The target is a flavodoxin-like domain-containing protein from Actinomycetota, and the sequence used may be one domain of it. Its binding site consists mainly of a largely nonpolar helical face and the neighbouring loops, which carry aromatic, aliphatic and charged side chains.

Target sequence: MRILVAVATRHGATREIAENIATAATSALTDAGVWSEVEVRDASLVTSTDGFDAVVVGSAVYMGHWLDPATKFAEAFEVELRRVPVWVFSSGPVGDRDHPTDEPAGAADMVMRLGARGHRLFGGKIDRHALRLPERAMVAALRVKDGDYRDWPSIRAWGREIGMSLAKAEVAGSAS

Starting design, a helical minibinder of 67 residues: MNLNPFQKRVLDYFKRQKLKVEALGDKEVMEQYENHYKYAIKFIEEGDDEMLDFVYMLFRIFMYDLN

The predicted pose of the binder on its target:
Amino acid sequence: MRILVAVATRHGATREIAENIATAATSALTDAGVWSEVEVRDASLVTSTDGFDAVVVGSAVYMGHWLDPATKFAEAFEVELRRVPVWVFSSGPVGDRDHPTDEPAGAADMVMRLGARGHRLFGGKIDRHALRLPERAMVAALRVKDGDYRDWPSIRAWGREIGMSLAKAEVAGSAS
Amino acid sequence: MNLNPFQKRVLDYFKRQKLKVEALGDKEVMEQYENHYKYAIKFIEEGDDEMLDFVYMLFRIFMYDLN
């Protein structure tokens, strides 16, 4: 079982989410006795999806949209992605619990176009050392503290859900 | 003022949260609300939607931390 996690990020926080999803999916597949290789890649660096049995696509959300590398990845590989299991995630500052406006425009359309099995919106992180100078000045002026709003238990549970779904499909295919 | 859909979404969020902030009756919390709002208005007037998105993010975190 080879899984690609393609991710677009500005500051690395969304890549850390992708890495935790990959680790949790690997753990679920191992528990089910299914060999796996899960690869996390920057979406802009993916030149082919050949040889992957499933794909997870994720992006940070800025101004209500996914970053261009994630959108371009989905467009470039739409045909291939419709032929394998696909999951989609987004990252915003605090998740969708009390802030449904963090969901990217066209998320439902992307899920439908790719035939994705699900979409999640996760919280993000403020790390002032990753900010540009104008952003750091704003953080200082507003007395904002560094913060990490990524719900790691939920992220890992979702990664395990993905792995368990793929393990179930592998067992079903073997039984036929 | 001609607001694009993103600018309108940000201002609508500030308006909704103003009632919650006022209900707290906390002078420091209200001052922080107004500081964020001033930056949001500044960036709307300048057409700087990247910085508007950034202050919108900080404000959503501010509101989250009040709970």

All structures and binding outcomes here are computed, not measured. Each round applies two swaps to the baseline, the best design so far. Swapped residues belong to the binder, and the partners they contact belong to the target.

Round 1 makes M51K and V55L in the binder's third helix, where Met51 rests on target Pro134 and Glu135, and Val55 on Met138. The pair is predicted to impair binding. Leu55 still meets Met138, but Lys51 finds no stable partner, and binder Glu50 loses its salt bridge to Arg132. Lysine may be a poor substitute for methionine's nonpolar packing.

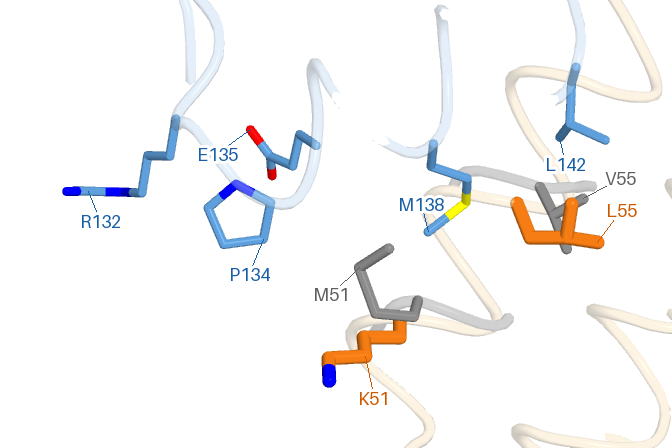
M51K and V55L near target Arg132, Pro134, Glu135 and Met138, with old side chains gray, new ones orange and target residues blue. Throughout, dashed lines are the polar contacts of just the one model drawn; the text counts only contacts that most of the models share.

Round 2 tests Q32R and N35S in the second helix. Gln32 hydrogen-bonds to the backbone of target Leu142, a residue that Asn35 only grazes. Predicted binding is essentially unchanged. Both new side chains make only glancing contact, while binder Glu50 gains packing and a hydrogen bond with Tyr62, perhaps offsetting the lost bond.

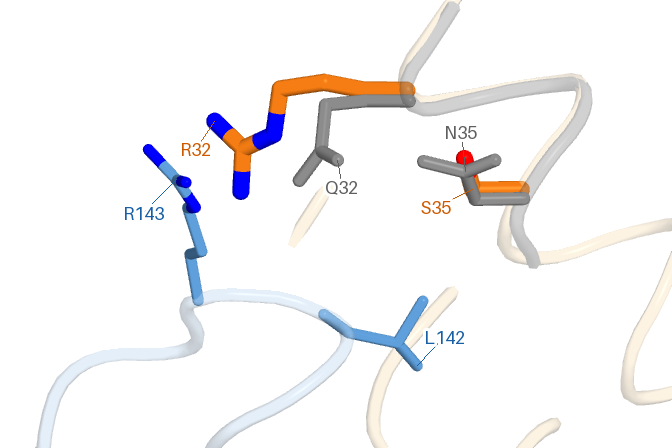
Q32R and N35S beside target Leu142 and Arg143.

Round 3 combines Y13F and R60M. Tyr13 has no lasting contact, whereas Arg60 lies against target Pro93 and forms a salt bridge with Asp102. The modelled interface is about as good as before. Phe13 brushes Thr101 and Met60 retains Pro93, suggesting that the salt bridge is dispensable.

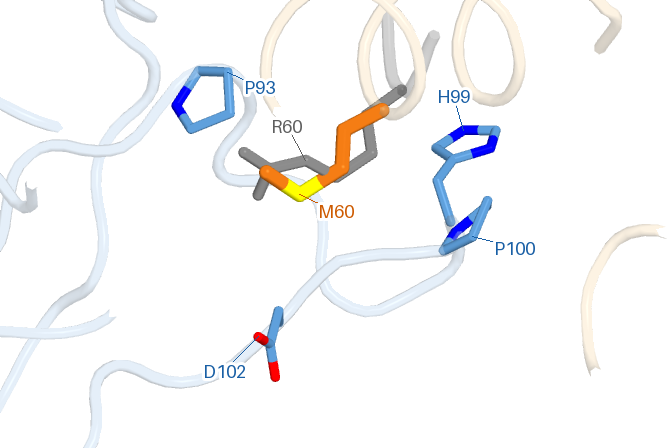
R60M with target Pro93 and Asp102.

Round 4 introduces Q32W and D53W. Gln32 bonds to the backbone of target Leu142, and Asp53 to that of Met63 while also touching Tyr62. This variant is predicted to bind worse. It cannot be placed reliably on the target, so its contacts are unknown; large rings may fit poorly where smaller polar groups meet the backbone.

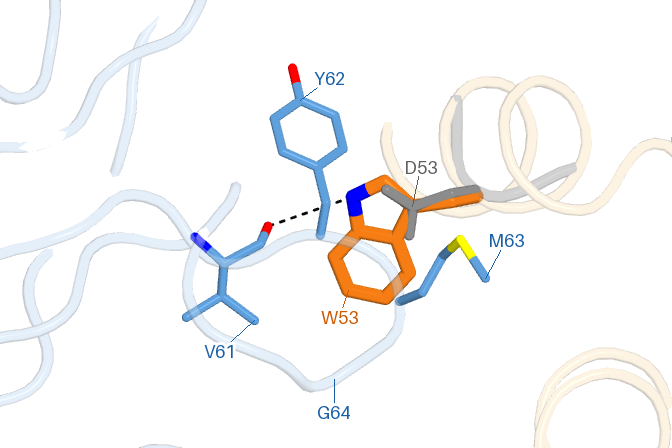
D53W with target Tyr62, Met63 and Gly64.

In round 5, Y39R and I61V alter a tyrosine covering target Met138, Ala141 and Leu142 and an isoleucine contacting Pro93, Ile126 and Tyr149. Binding is predicted to stay about level. Arg39 gives up Ala141, Val61 gives up Pro93, and binder Leu58 leaves Met138. New contacts between binder Glu50 and Tyr62 may compensate.

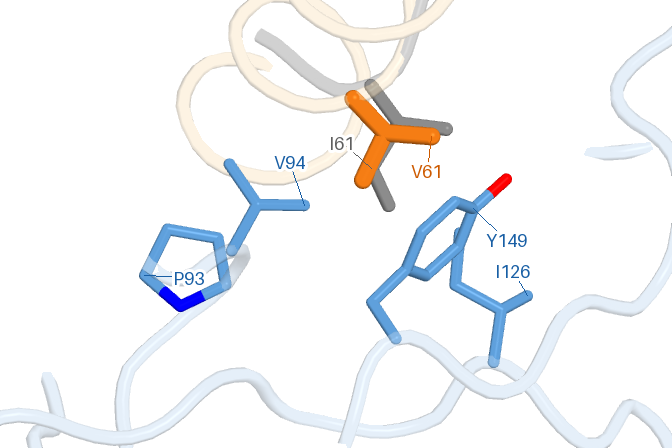
I61V among target Pro93, Ile126 and Tyr149.

Round 6 pairs R9T with D65L. Arg9 skims target Met63 and Gly64, and Asp65 hydrogen-bonds to Tyr149. The prediction hardly moves. Thr9 has no regular partner, and Leu65 lies against Tyr149, so nonpolar contact may stand in for the hydrogen bond.

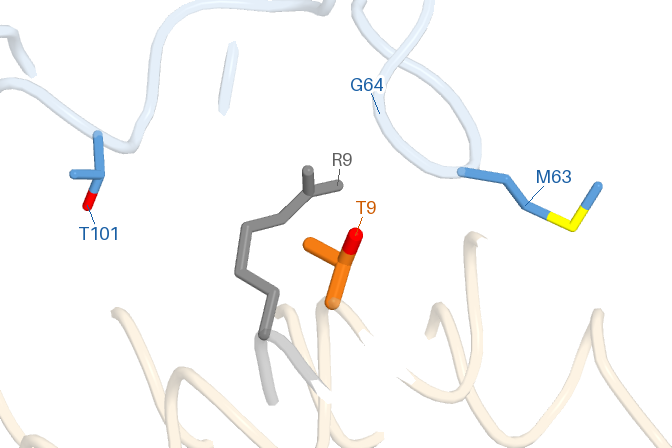
R9T near target Met63, Gly64 and Thr101.

Round 7 makes H36F and M57N, where His36 touches target Leu142 and Met57 touches Pro93 and Ile126. The modelled interface improves, and both swaps enter the baseline. Phe36 reaches Val144 as well as Leu142, Asn57 keeps only Pro93, and binder Glu50 settles against Tyr62. Wider nonpolar coverage at 36, less bulk at 57, or both could be responsible.

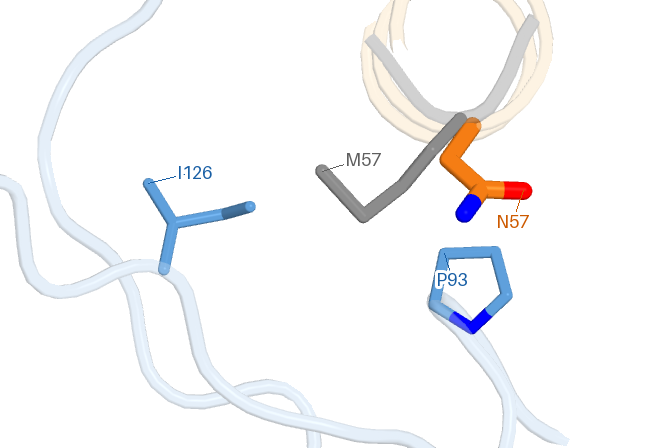
M57N beside target Pro93 and Ile126.

Round 8 tries Y39W and D53Y. Tyr39 now sits on target Met138 and Leu142, and Asp53 contacts Met63 and bonds to its backbone. The design is predicted to bind far more weakly. Trp39 keeps both partners, while Tyr53 touches Met63 and Gly64 without the hydrogen bond. Binder Phe6 loses Met63 and binder Glu50 loses Tyr62, suggesting a disturbed fit along this target loop.

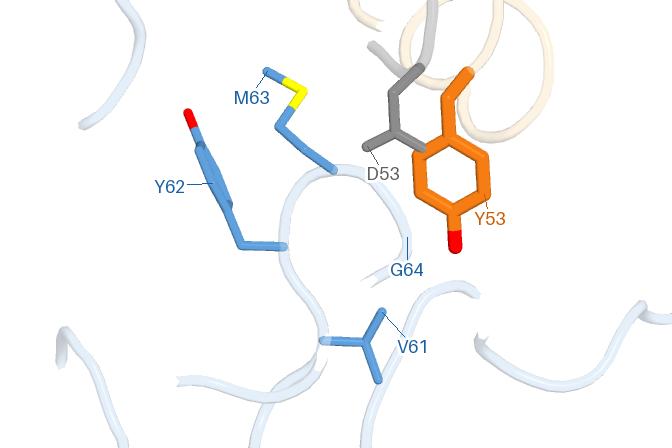
D53Y with target Val61, Tyr62, Met63 and Gly64.

Round 9 couples F36V with D53Y, replacing the ring on target Leu142 and Val144 and the aspartate bonded to Met63. Together they are predicted to impair binding severely. No dependable bound arrangement emerges, possibly because two separate patches are weakened at once.

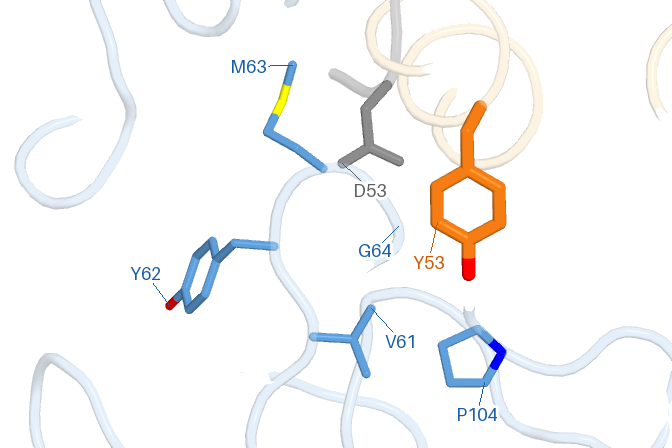
D53Y near target Tyr62, Met63 and Pro104.

Round 10 makes F36H and N57A, where Phe36 contacts target Leu142 and Val144 and Asn57 contacts Pro93. Predicted binding is similar, and the baseline stays. His36 keeps only Leu142, Ala57 still meets Pro93, and binder Tyr39 trades Met138 for Ala141. This variant differs from the start only at 57, which hints that removing methionine contributes to the gain in round 7.

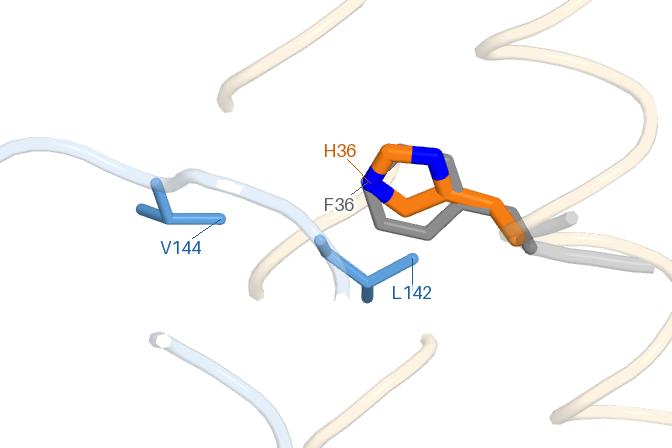
F36H beside target Leu142 and Val144.

In round 11, the swaps are F36M and M51I. Phe36 lies on target Leu142 and Val144, and Met51 spans Pro134, Glu135 and Met138. The resulting design is predicted to bind much worse. With no trustworthy placement, contacts cannot explain this, although branched isoleucine might fit less readily than flexible methionine against the target helix.

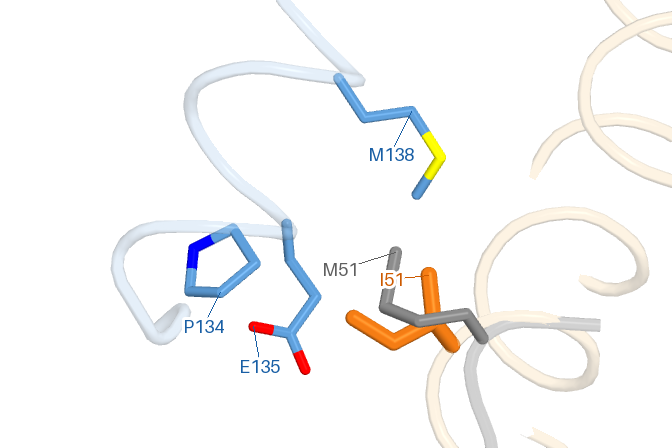
M51I with target Pro134, Glu135 and Met138.

Round 12 applies L58F and I61L. Leu58 sits among target Ile126, Met138, Val139 and Val144, and Ile61 against Pro93, Ile126 and Tyr149. Far weaker binding is predicted, and the binder's position becomes uncertain. Both swaps preserve nonpolar character, so side-chain size or shape probably matters in this patch.

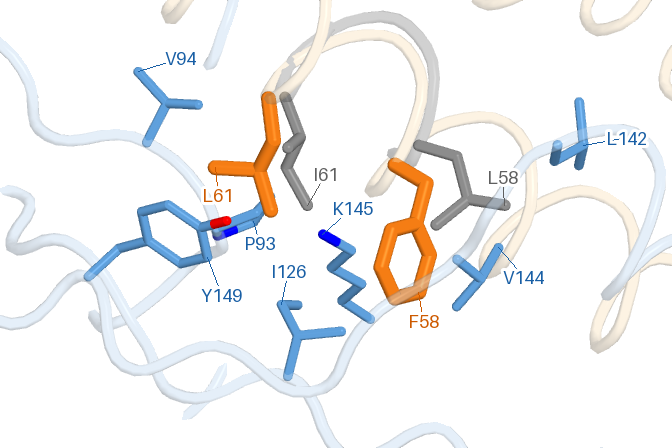
L58F and I61L among target Pro93, Ile126, Val144 and Tyr149.

Round 13 combines Y39F and M63H. Tyr39 contacts target Met138 and Leu142, while the binder's own Met63 has no persistent partner. These swaps are predicted to impair binding greatly. The complex is too uncertain to interpret, and the baseline contacts offer no clear cause.

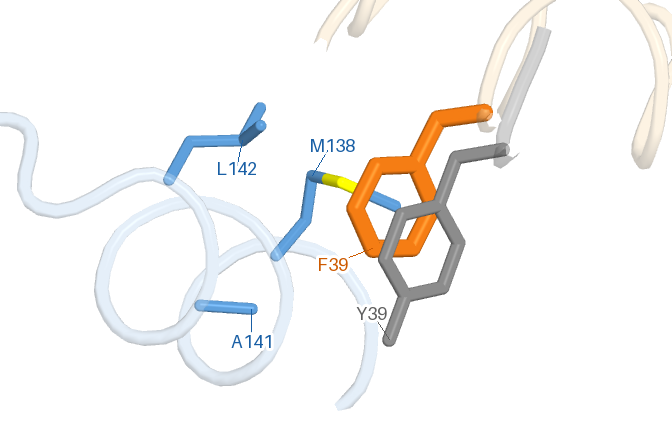
Y39F near target Met138, Ala141 and Leu142.

Round 14 tests Q32R and D65E, at residues that hydrogen-bond to the target's Leu142 backbone and to Tyr149, respectively. The variant is predicted to bind more tightly and becomes the baseline. Arg32 bonds to the backbones of Leu142 and Arg143, despite the latter's like charge, and Glu65 adds packing to the Tyr149 bond. Binder Asn35 gains a bond to the Ala141 backbone and contact with Leu142. Longer reach may help at both sites; the neutral result with Q32R in round 2 could reflect the absence of Asn35 or Glu65.

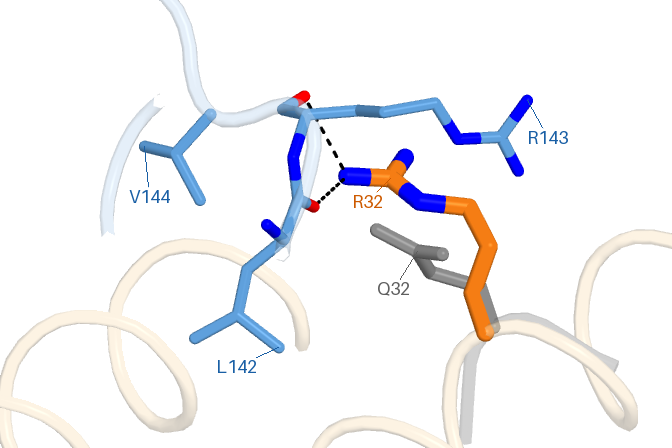
Q32R with target Leu142, Arg143 and Val144.

Round 15 introduces Y39K and L52F. Tyr39 covers target Met138, Ala141 and Leu142, whereas Leu52 makes no sustained contact. The modelled interface improves greatly, and both swaps are carried forward. Lys39 retains only Met138, but Phe52 now meets target Met63. Binder Phe6 adds Gly64, and binder Glu50 gains a backbone hydrogen bond with Tyr62. A closer fit to this loop is a plausible cause, though neither swap is tested alone.

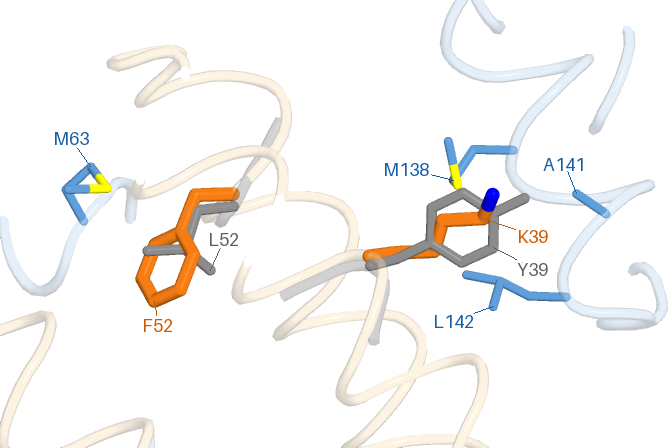
Y39K and L52F with target Met63, Met138, Ala141 and Leu142.

In round 16, R16K changes a residue with no regular target partner, and N57T one that rests on target Pro93. The pair is predicted to bind worse. Lys16 likewise lacks a partner and Thr57 keeps Pro93, but binder Ile61 loses its contact with that proline. Threonine's branching near the backbone may shift the local packing.

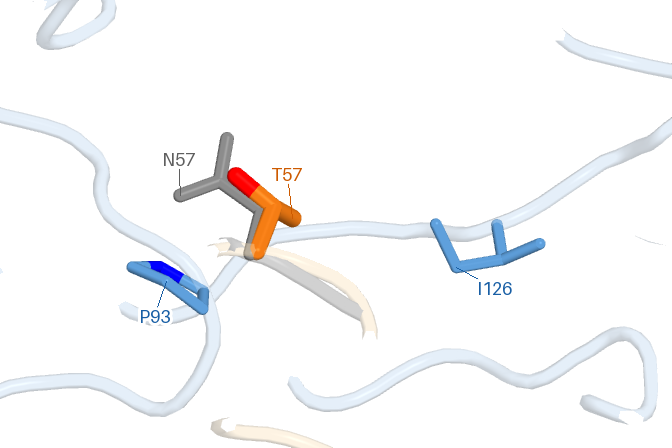
N57T beside target Pro93 and Ile126.

Round 17 makes F52Y and D53A. Both original residues touch target Met63, and Asp53 also bonds to its backbone and contacts Tyr62. The modelled interface deteriorates sharply. Tyr52 scarcely reaches Met63, Ala53 keeps only Tyr62, and binder Glu50 loses its hold on Tyr62. The missing aspartate bond would fit the other results at 53, although the added hydroxyl at 52 may also contribute.

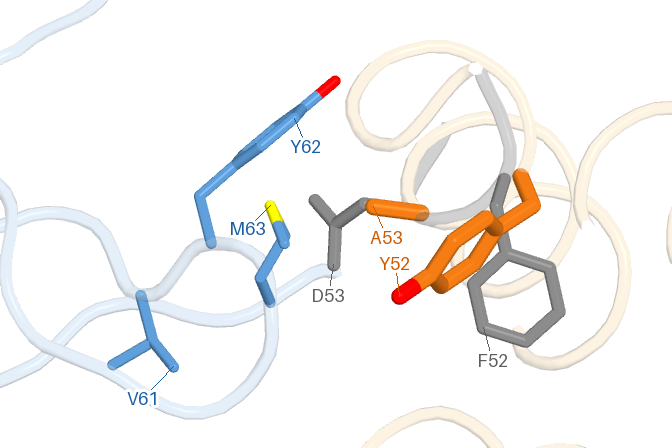
F52Y and D53A with target Val61, Tyr62 and Met63.

Round 18 pairs Y56M with I61H. Tyr56 lightly touches target Thr101, and Ile61 contacts Pro93, Ile126 and Tyr149. This design is predicted to bind far worse. His61 loses Pro93, while Met56 engages His99 and the first helix gains contacts with Asp96, Asp98 and Pro100. Binder Phe6, Asp49 and Glu50 lose Gly64, Met63 and Arg10, respectively. The binder appears to shift, perhaps because polar histidine suits the nonpolar patch poorly.

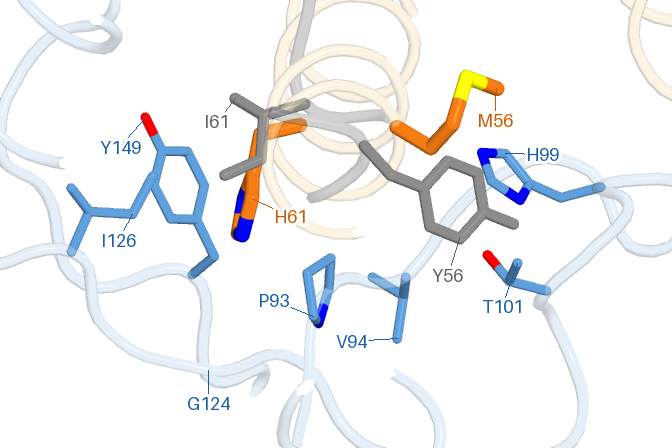
Y56M and I61H among target Pro93, His99, Thr101, Ile126 and Tyr149.

The best design overall comes from round 15. It carries Q32R, H36F, Y39K, L52F, M57N and D65E, has a confidently modelled interface, and is predicted to bind far better than the start.

Final sequence: MNLNPFQKRVLDYFKRQKLKVEALGDKEVMERYENFYKKAIKFIEEGDDEMFDFVYNLFRIFMYELN

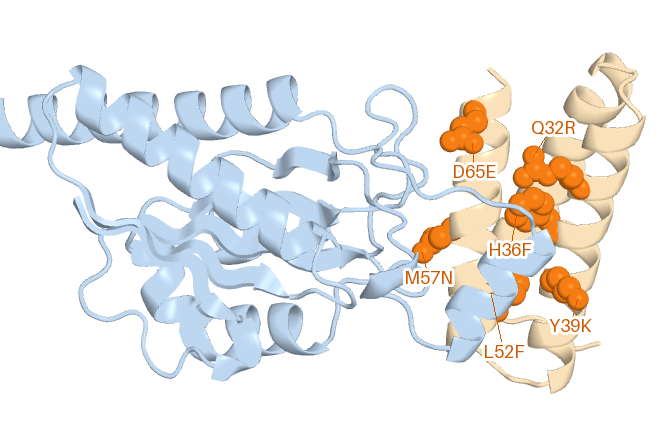
The final complex, with the target pale blue, the binder pale orange and side chains that differ from the start as orange spheres.

The predictions favor a nonpolar binder face in which Met51, Phe54, Val55 and Leu58 cover the target helix around Met138, and Ile61 and Tyr64 extend toward Tyr149. Along the target's Tyr62 and Met63 loop, they favor Phe52 for packing and Asp53 for a backbone hydrogen bond, with binder Glu50 pairing with target Arg10 and Arg132. Around target Leu142, the preferred combination is a ring at binder position 36 and hydrogen-bond donors, Arg32 and Asn35, while binder Glu65 engages Tyr149. Binder position 57 accommodates asparagine or alanine, and 39 accommodates lysine or arginine.

Because the swaps come in pairs, cautions about single binder positions remain inferences. The predictions most consistently disfavor replacing Asp53. They also disfavor designs with lysine or isoleucine at 51, valine or methionine at 36, tryptophan or phenylalanine at 39, threonine at 57, phenylalanine at 58, or leucine or histidine at 61.